# Reading a minibinder interface on a PqqD family protein

The target is a bacterial PqqD family protein: MKRFEKRAAAIGLTRSEALACIPEKSRQVKETILEDGNVLLDYTVTVRPWFSGLLKRMGVGADGRIAKKLQLDELGTQVWALVDNRKTVREIVRDFALSHQLMEKEAEVAVTRFVRELGKRGLIGLR

The starting design is a 65-residue minibinder: EDDEVYYFGNENSPNYLIGVNILDIIEEYGLKELEENDPERSKKSKKRFKKILKKLLKFDDEDLQ

Modelled complex:
Amino acid sequence: MKRFEKRAAAIGLTRSEALACIPEKSRQVKETILEDGNVLLDYTVTVRPWFSGLLKRMGVGADGRIAKKLQLDELGTQVWALVDNRKTVREIVRDFALSHQLMEKEAEVAVTRFVRELGKRGLIGLR
Amino acid sequence: EDDEVYYFGNENSPNYLIGVNILDIIEEYGLKELEENDPERSKKSKKRFKKILKKLLKFDDEDLQ
Repeated sequence: MKRFEKRAAAIGLTRSEALACIPEKSRQVKETILEDGNVLLDYTVTVRPWFSGLLKRMGVGADGRIAKKLQLDELGTQVWALVDNRKTVREIVRDFALSHQLMEKEAEVAVTRFVRELGKRGLIGLR
Repeated sequence: EDDEVYYFGNENSPNYLIGVNILDIIEEYGLKELEENDPERSKKSKKRFKKILKKLLKFDDEDLQ
């Protein structure tokens, strides 16, 4: 992504405002706590309309959604647990940094990458 | 309630660019600070961070298609 495109798309948004966003878990996600304490996430994704028509004729996914699973590891489970629809990104970063004795900026990189990856999957939104 | 949340799960979402840019603002600053302070950080501390980052982002995805 080019620097100018980033700045244009983020018109009026400062770093402080970005840190004040509140990650929110998608309501469609089903959480299962496994025996080892790690979280398994069940969710769906929407396929393209013409592709869903083909799948319907084959008896798969009448509404154009495909079931998926995401197995979080130990640390992913911890960050996922910090997403409580109340803490800001800043607060989640601070909590993660303290828990793992990271510099705050190290935790910023880690948490934002995690939130990005789950956001790409539709599991987390930003408020 | 959902219209107040930016879900950016695909490139065709109207909120995709906004969500990605929010995260890029935070990450880019954090990376710049870590690079500027790299000579002051211990080799052990840097190795520990890279290990934590790799573990955090290690996912097992399953498609049920």

The binder's N-terminal loop runs along target I124 to R127, and its first helix lies against target A18, T112 and R116. Its second helix covers a hydrophobic patch around target L75 and F114, and a short strand pairs with target K69 and Q71. Residues belong to the binder unless marked as the target's.

All structures here are models, and every effect on binding is a computed estimate that no experiment has checked. Each step modifies the parent sequence, meaning the best design so far. Changes come in pairs, so explanations of their separate roles are inferences.

## The N-terminal loop and first helix

Step 1 combines F8Y with E27F and is predicted to be deleterious. Tyrosine keeps the loop's contacts with target G119 and L126 but loses target R116. On the first helix, F27 rests against target V109 and R113, giving up the salt bridges E27 makes to target R113 and R116. These arginines plausibly prefer an acidic partner. Neither change is kept.

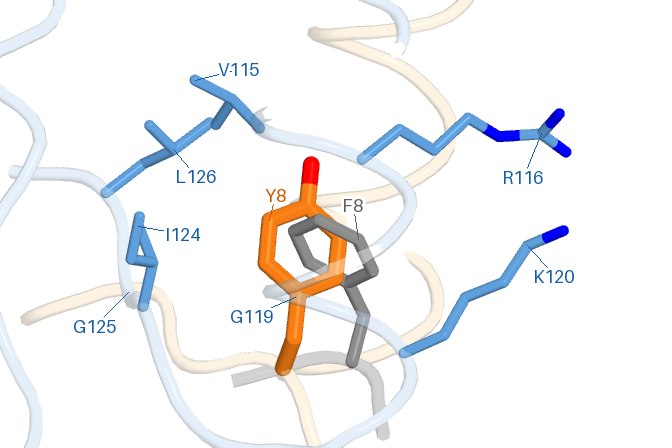
F8Y, with the old side chain in gray, the new one in orange, and target residues including R116, G119 and L126 in blue. Dashes in these pictures mark polar contacts in a single prediction; the text follows the consensus of the predictions, so the two can differ.

Step 2, D3K with G30A, outperforms the parent sequence in silico. Loop position 3 has no stable target contact before or after. G30 only grazes the target, whereas alanine settles against target K105 and E108, and nearby E33 gains a salt bridge to target K105. A methyl group may fill a small gap while also stabilizing the helix. Both changes carry forward.

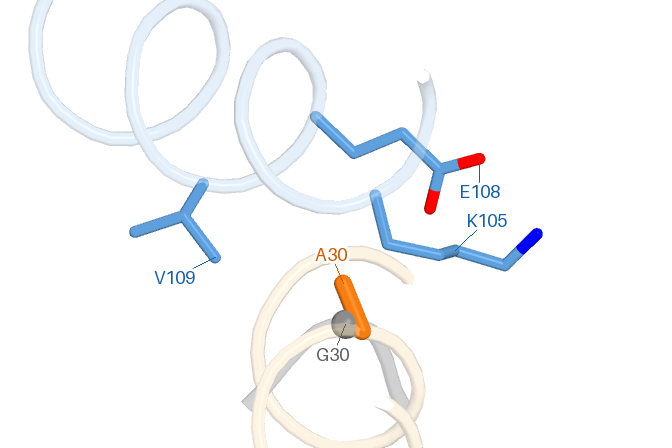
G30A beside target K105, E108 and V109.

Step 3 introduces E4R and N21T, which together are predicted to be neutral. Loop position 4 remains peripheral. In the first helix, N21 touches target I11, while threonine also reaches target A8 and hydrogen-bonds to target R7. The added contacts bring no net computed gain, and the parent sequence stands.

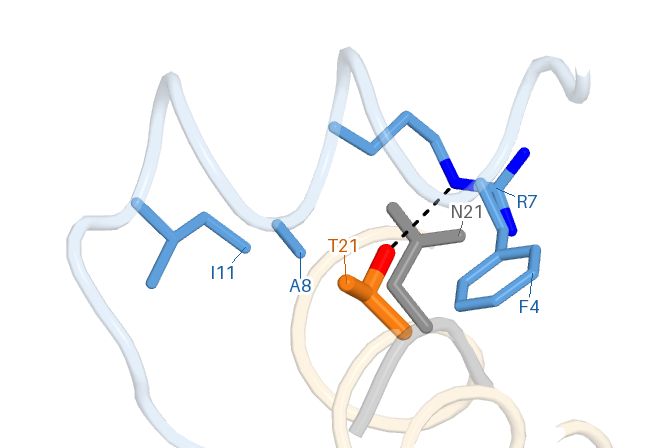
N21T near target F4, R7, A8 and I11.

In step 4, V20E and K58R leave the prediction essentially unchanged. E20 turns a marginal contact with target R116 into a salt bridge, but R58 draws away from target D73 and E33 loses its bridge to target K105. Gains and losses may cancel, and the pair is set aside.

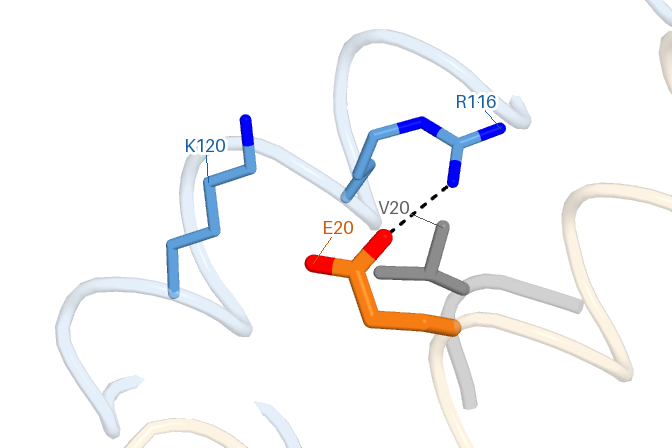
V20E with target R116 and K120.

## Loop contacts and the flank of the first helix

Step 5 pairs F8M with F59V and is computed to be neutral. M8 lies against target G119 and L126. Just past the second helix, F59 spans target L70, L72, F114, E117 and L118, of which valine retains only L70. The contacts do not explain why this loss is tolerated. The parent sequence stays.

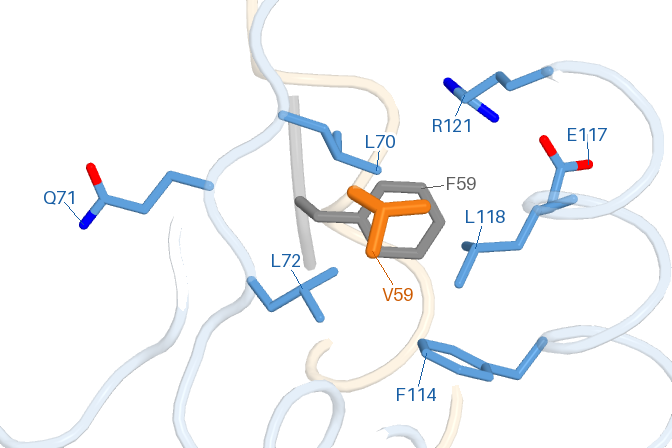
F59V among target L70, L72, F114, E117 and L118.

Step 6, A30K with E36G, is strongly disfavored by the calculation. Lysine still meets target K105 and E108, but brings its positive charge near target R15. Position 36 has no lasting target contact, though glycine there could loosen the helix. Repulsion, flexibility or both may be responsible, and the changes are dropped.

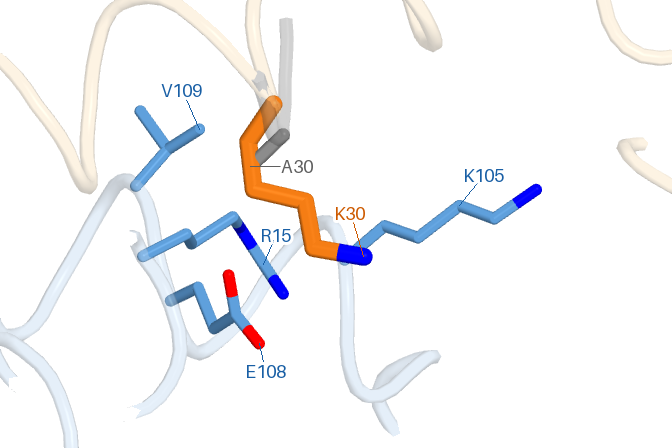
A30K near target R15, K105 and E108.

Step 7 makes Y7L and G9N, and performs on a par with the parent sequence in silico. Leucine, like tyrosine, only brushes target I124 and G125. N9 exchanges glycine's backbone hydrogen bond to target G119 for contact with target K120 and G122, apparently an even trade. Neither is adopted.

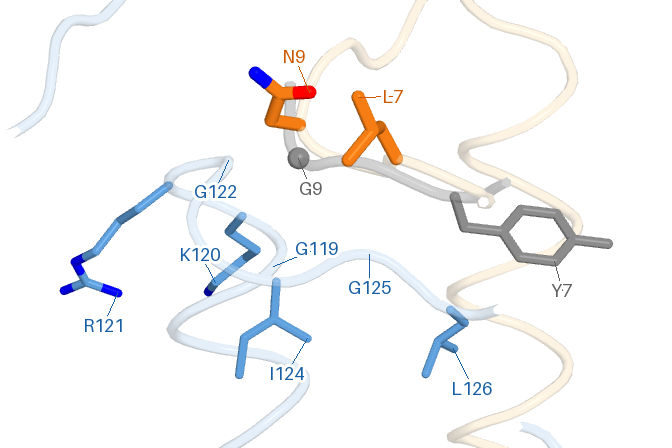
G9N and Y7L alongside target G119, K120, G122, I124 and G125.

Step 8 makes Y7W and K32E, and is predicted to be beneficial. Where tyrosine hardly engages, the larger indole spreads across target E24, K25, S26, I124 and G125. E32 reaches target K2, which K32 does not, and N21, I25 and E28 gain contact with target R7. Broader aromatic packing and a better charge match to the target's basic N-terminus could both contribute. This becomes the parent sequence.

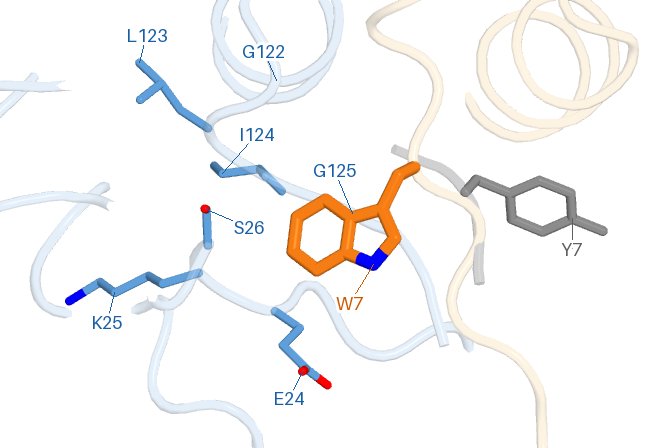
Y7W with target E24, K25, S26, I124 and G125.

Step 9, F8H with D61N, underperforms in silico and is discarded. F8 nestles against target R116, G119 and L126, while the more polar histidine makes only glancing contact. In the strand, N61 lacks the charge that pairs D61 with target R121. Either loss could matter.

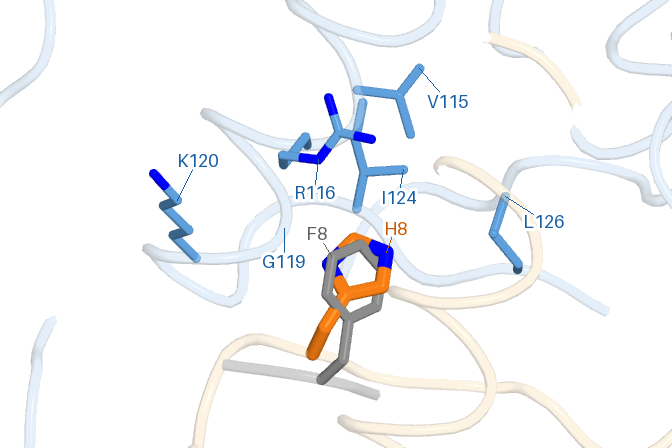
F8H near target R116, G119, I124 and L126.

In step 10, F8M and N21S are predicted to be neutral. Methionine preserves contact with target G119 and L126, though not target R116, suggesting that a flexible hydrophobic chain can stand in for the ring. Serine stays against target R7 and I11 without asparagine's hydrogen bond. The parent sequence is retained.

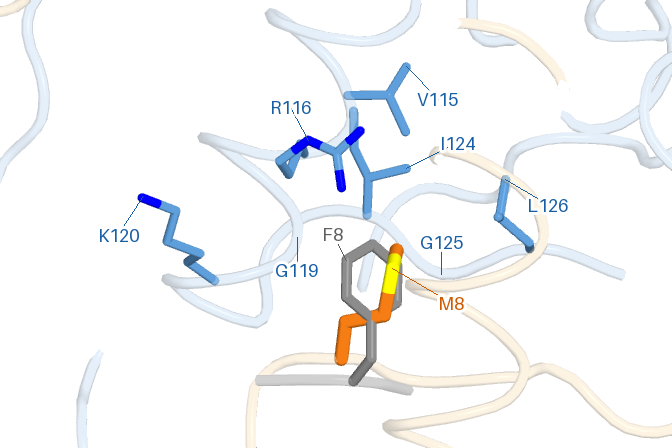
F8M near target R116, G119 and L126.

## The helical faces and their neighbors

Step 11 joins W7N to L23H and is computed to be highly unfavorable. N7 loses all of tryptophan's contacts. L23, on the first helix, fits among target T112, V115, R116 and L126, of which histidine keeps only V115 and R116. Both changes put polar groups where nonpolar packing was, a likely source of the penalty. Neither carries forward.

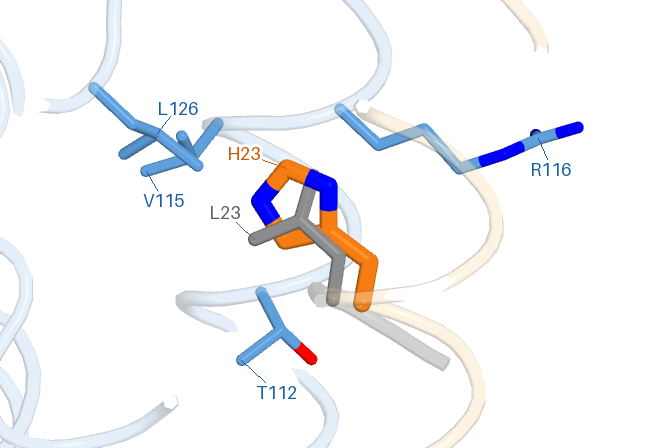
L23H among target T112, V115, R116 and L126.

Step 12, E32K with L56M, is disfavored by the calculation. Restoring K32 removes the contact with target K2, and D24, I25 and E28 lose packing against target R7. On the second helix, M56 keeps leucine's contacts with target L75, V79, A110 and F114 and adds target F96. The cost could lie in the charge reversal or in methionine's shape and flexibility. The pair is rejected.

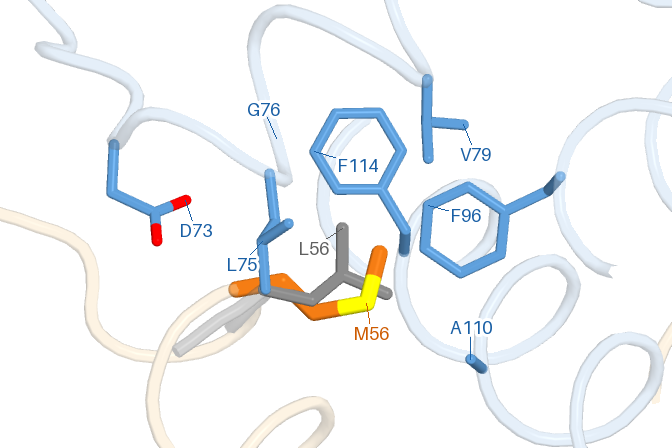
L56M among target L75, V79, F96, A110 and F114.

With L23M and S45R, step 13 is predicted to be deleterious. M23 has the same target neighbors as leucine, and position 45 on the second helix stays at the fringe near target E106. Elsewhere, I26 loses target V89 and R48 loses a hydrogen bond to target Q101. A subtle shift in fit is possible, but the local contacts show no clear cause. The parent sequence stands.

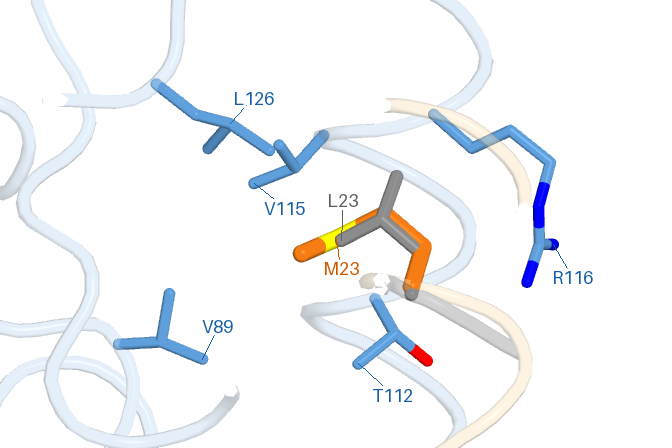
L23M with target V89, T112, V115, R116 and L126.

Step 14, G9P with A30G, underperforms by a wide margin in silico. Proline restricts the loop and has no amide hydrogen, and the backbone hydrogen bond to target G119 disappears. G30 gives up alanine's snug contact with target K105 and E108. Both are plausible costs, and both changes are dropped.

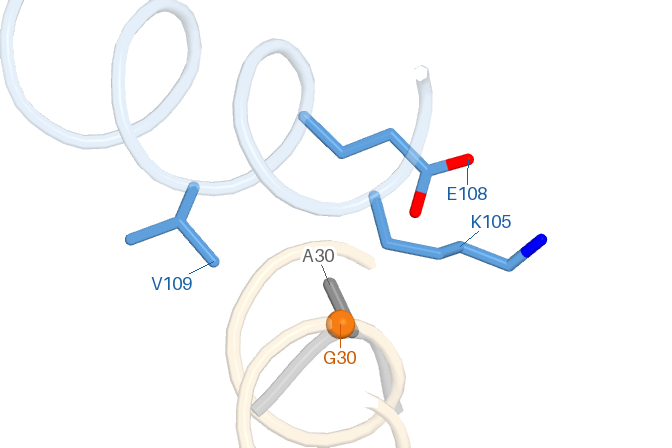
A30G beside target K105, E108 and V109.

Step 15 combines N21R and E32K, with no appreciable computed effect. R21 loses asparagine's hydrogen bond to target R7 and only skims target I11, while K32 again loses target K2. Tolerance of E32K here hints that L56M contributes to the penalty in step 12, although the different partner change prevents a firm assignment. The parent sequence is unchanged.

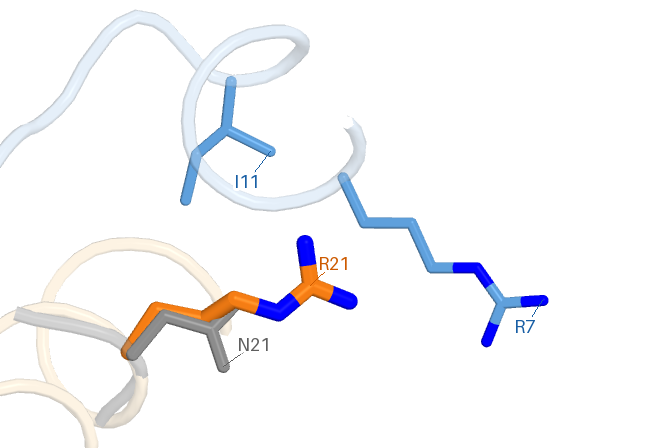
N21R near target R7 and I11.

In step 16, K3I and L23I are computed to be unfavorable. Position 3 touches target R127 either way, and I23 keeps leucine's neighbors. However, W7 loses target E24 and K25, and I25 loses target A18. Every replacement of L23 so far accompanies a poorer prediction, suggesting that leucine's shape matters as well as its hydrophobicity. Neither change is kept.

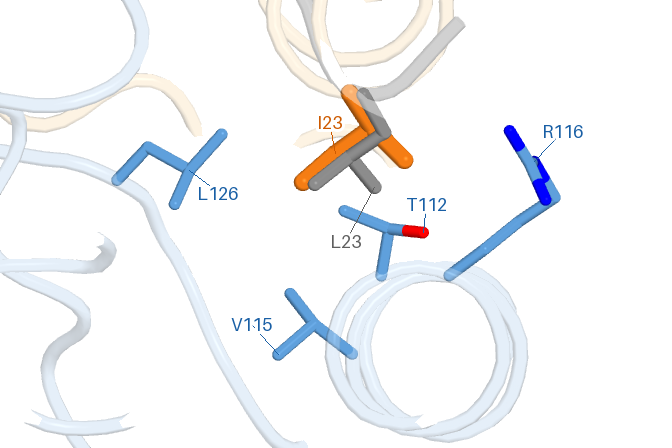
L23I among target T112, V115, R116 and L126.

Step 17 brings V5Y and I52H and is predicted to be strongly deleterious. V5 contacts target E24, G125 and R127, while tyrosine holds only the last. I52 sits against target L75, F96 and L102; histidine keeps the first and hydrogen-bonds to target D73. R48 also loses its bonds to the backbone of target H100 and Q101. The new polar bond probably cannot repay these losses, and the pair is discarded.

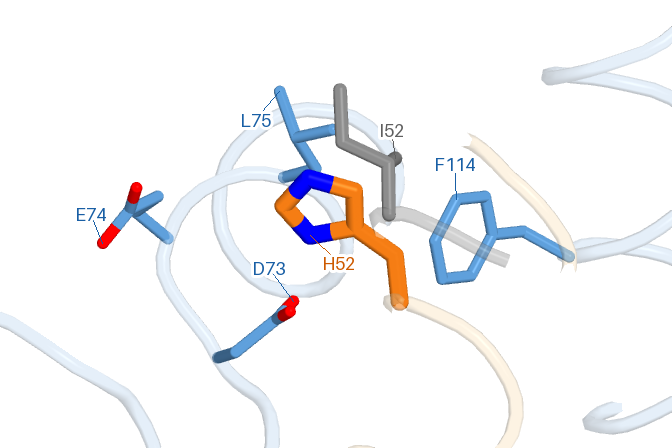
I52H near target D73, E74, L75 and F114, with the old binder superimposed on the new pose.

## Contacts with charged target surfaces

Step 18, F49N with D63P, is disfavored by the calculation. On the second helix, F49 covers target E106 and V109, but the smaller, polar asparagine loses the valine. P63 removes the salt bridge to target K68 and may also distort the strand. The parent sequence stays.

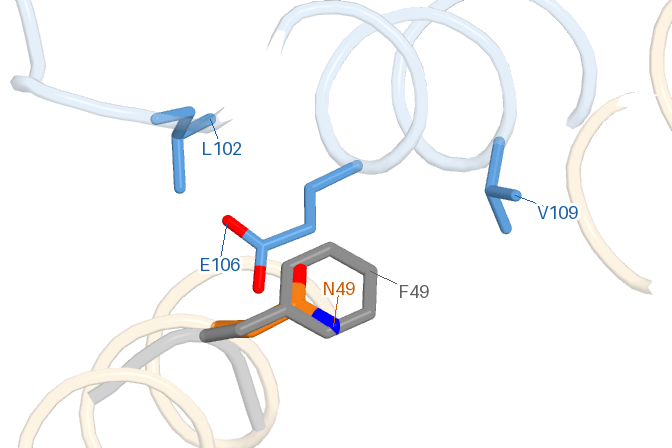
F49N with target L102, E106 and V109.

Step 19 applies I25V and Y29E to the first helix and underperforms in silico. The shorter V25 no longer reaches target I11 and L13. E29 forms a salt bridge with target R15, but loses tyrosine's contact with target K105 and approaches the like charge of target E108. Reduced packing and repulsion may outweigh the new bridge, and neither change is adopted.

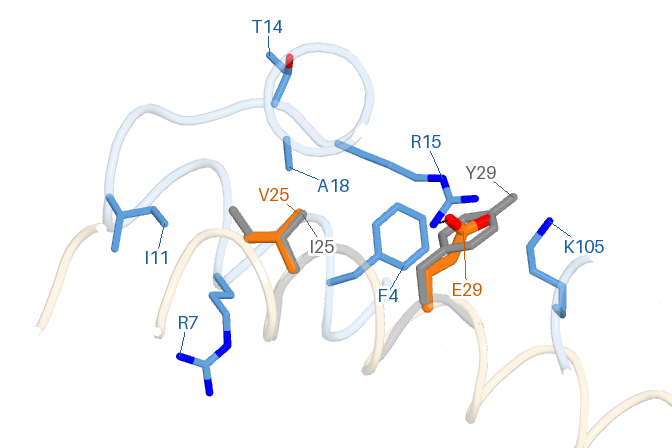
I25V and Y29E among target F4, R7, I11, R15, A18 and K105.

## The interface as a whole

The best design comes from step 8, carries D3K, Y7W, G30A and K32E, and far outperforms the starting design in silico, with a confidently modeled interface.

Its sequence is: EDKEVYWFGNENSPNYLIGVNILDIIEEYALEELEENDPERSKKSKKRFKKILKKLLKFDDEDLQ

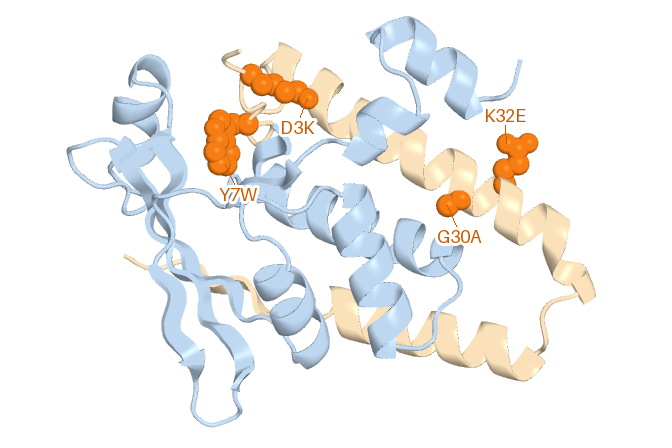
The final complex, with the target in pale blue, the binder in pale orange, and side chains that differ from the start as orange spheres.

In the N-terminal loop, the predictions favor a broad aromatic at position 7, phenylalanine or methionine at 8, and a residue other than proline at 9. On the first helix they favor leucine at 23 against target V115 and L126, isoleucine at 25, and a small alanine at 30 beside target K105 and E108. Acidic D24, E27 and E28 complement target R7, R113 and R116.

On the second helix, the models favor hydrophobic F49, I52 and L56 over the surface formed by target L75, F96, V109 and F114. The strand adds backbone pairing, with D61 and D63 meeting target R121 and K68. Position 21 appears permissive, and position 59 tolerates valine alongside F8M.

The calculations argue against polar replacements at 7, 23, 49 and 52, lysine at 30 near target R15, proline in the strand, and removal of the acids at 27 and 61. Each of these preferences is inferred from paired changes.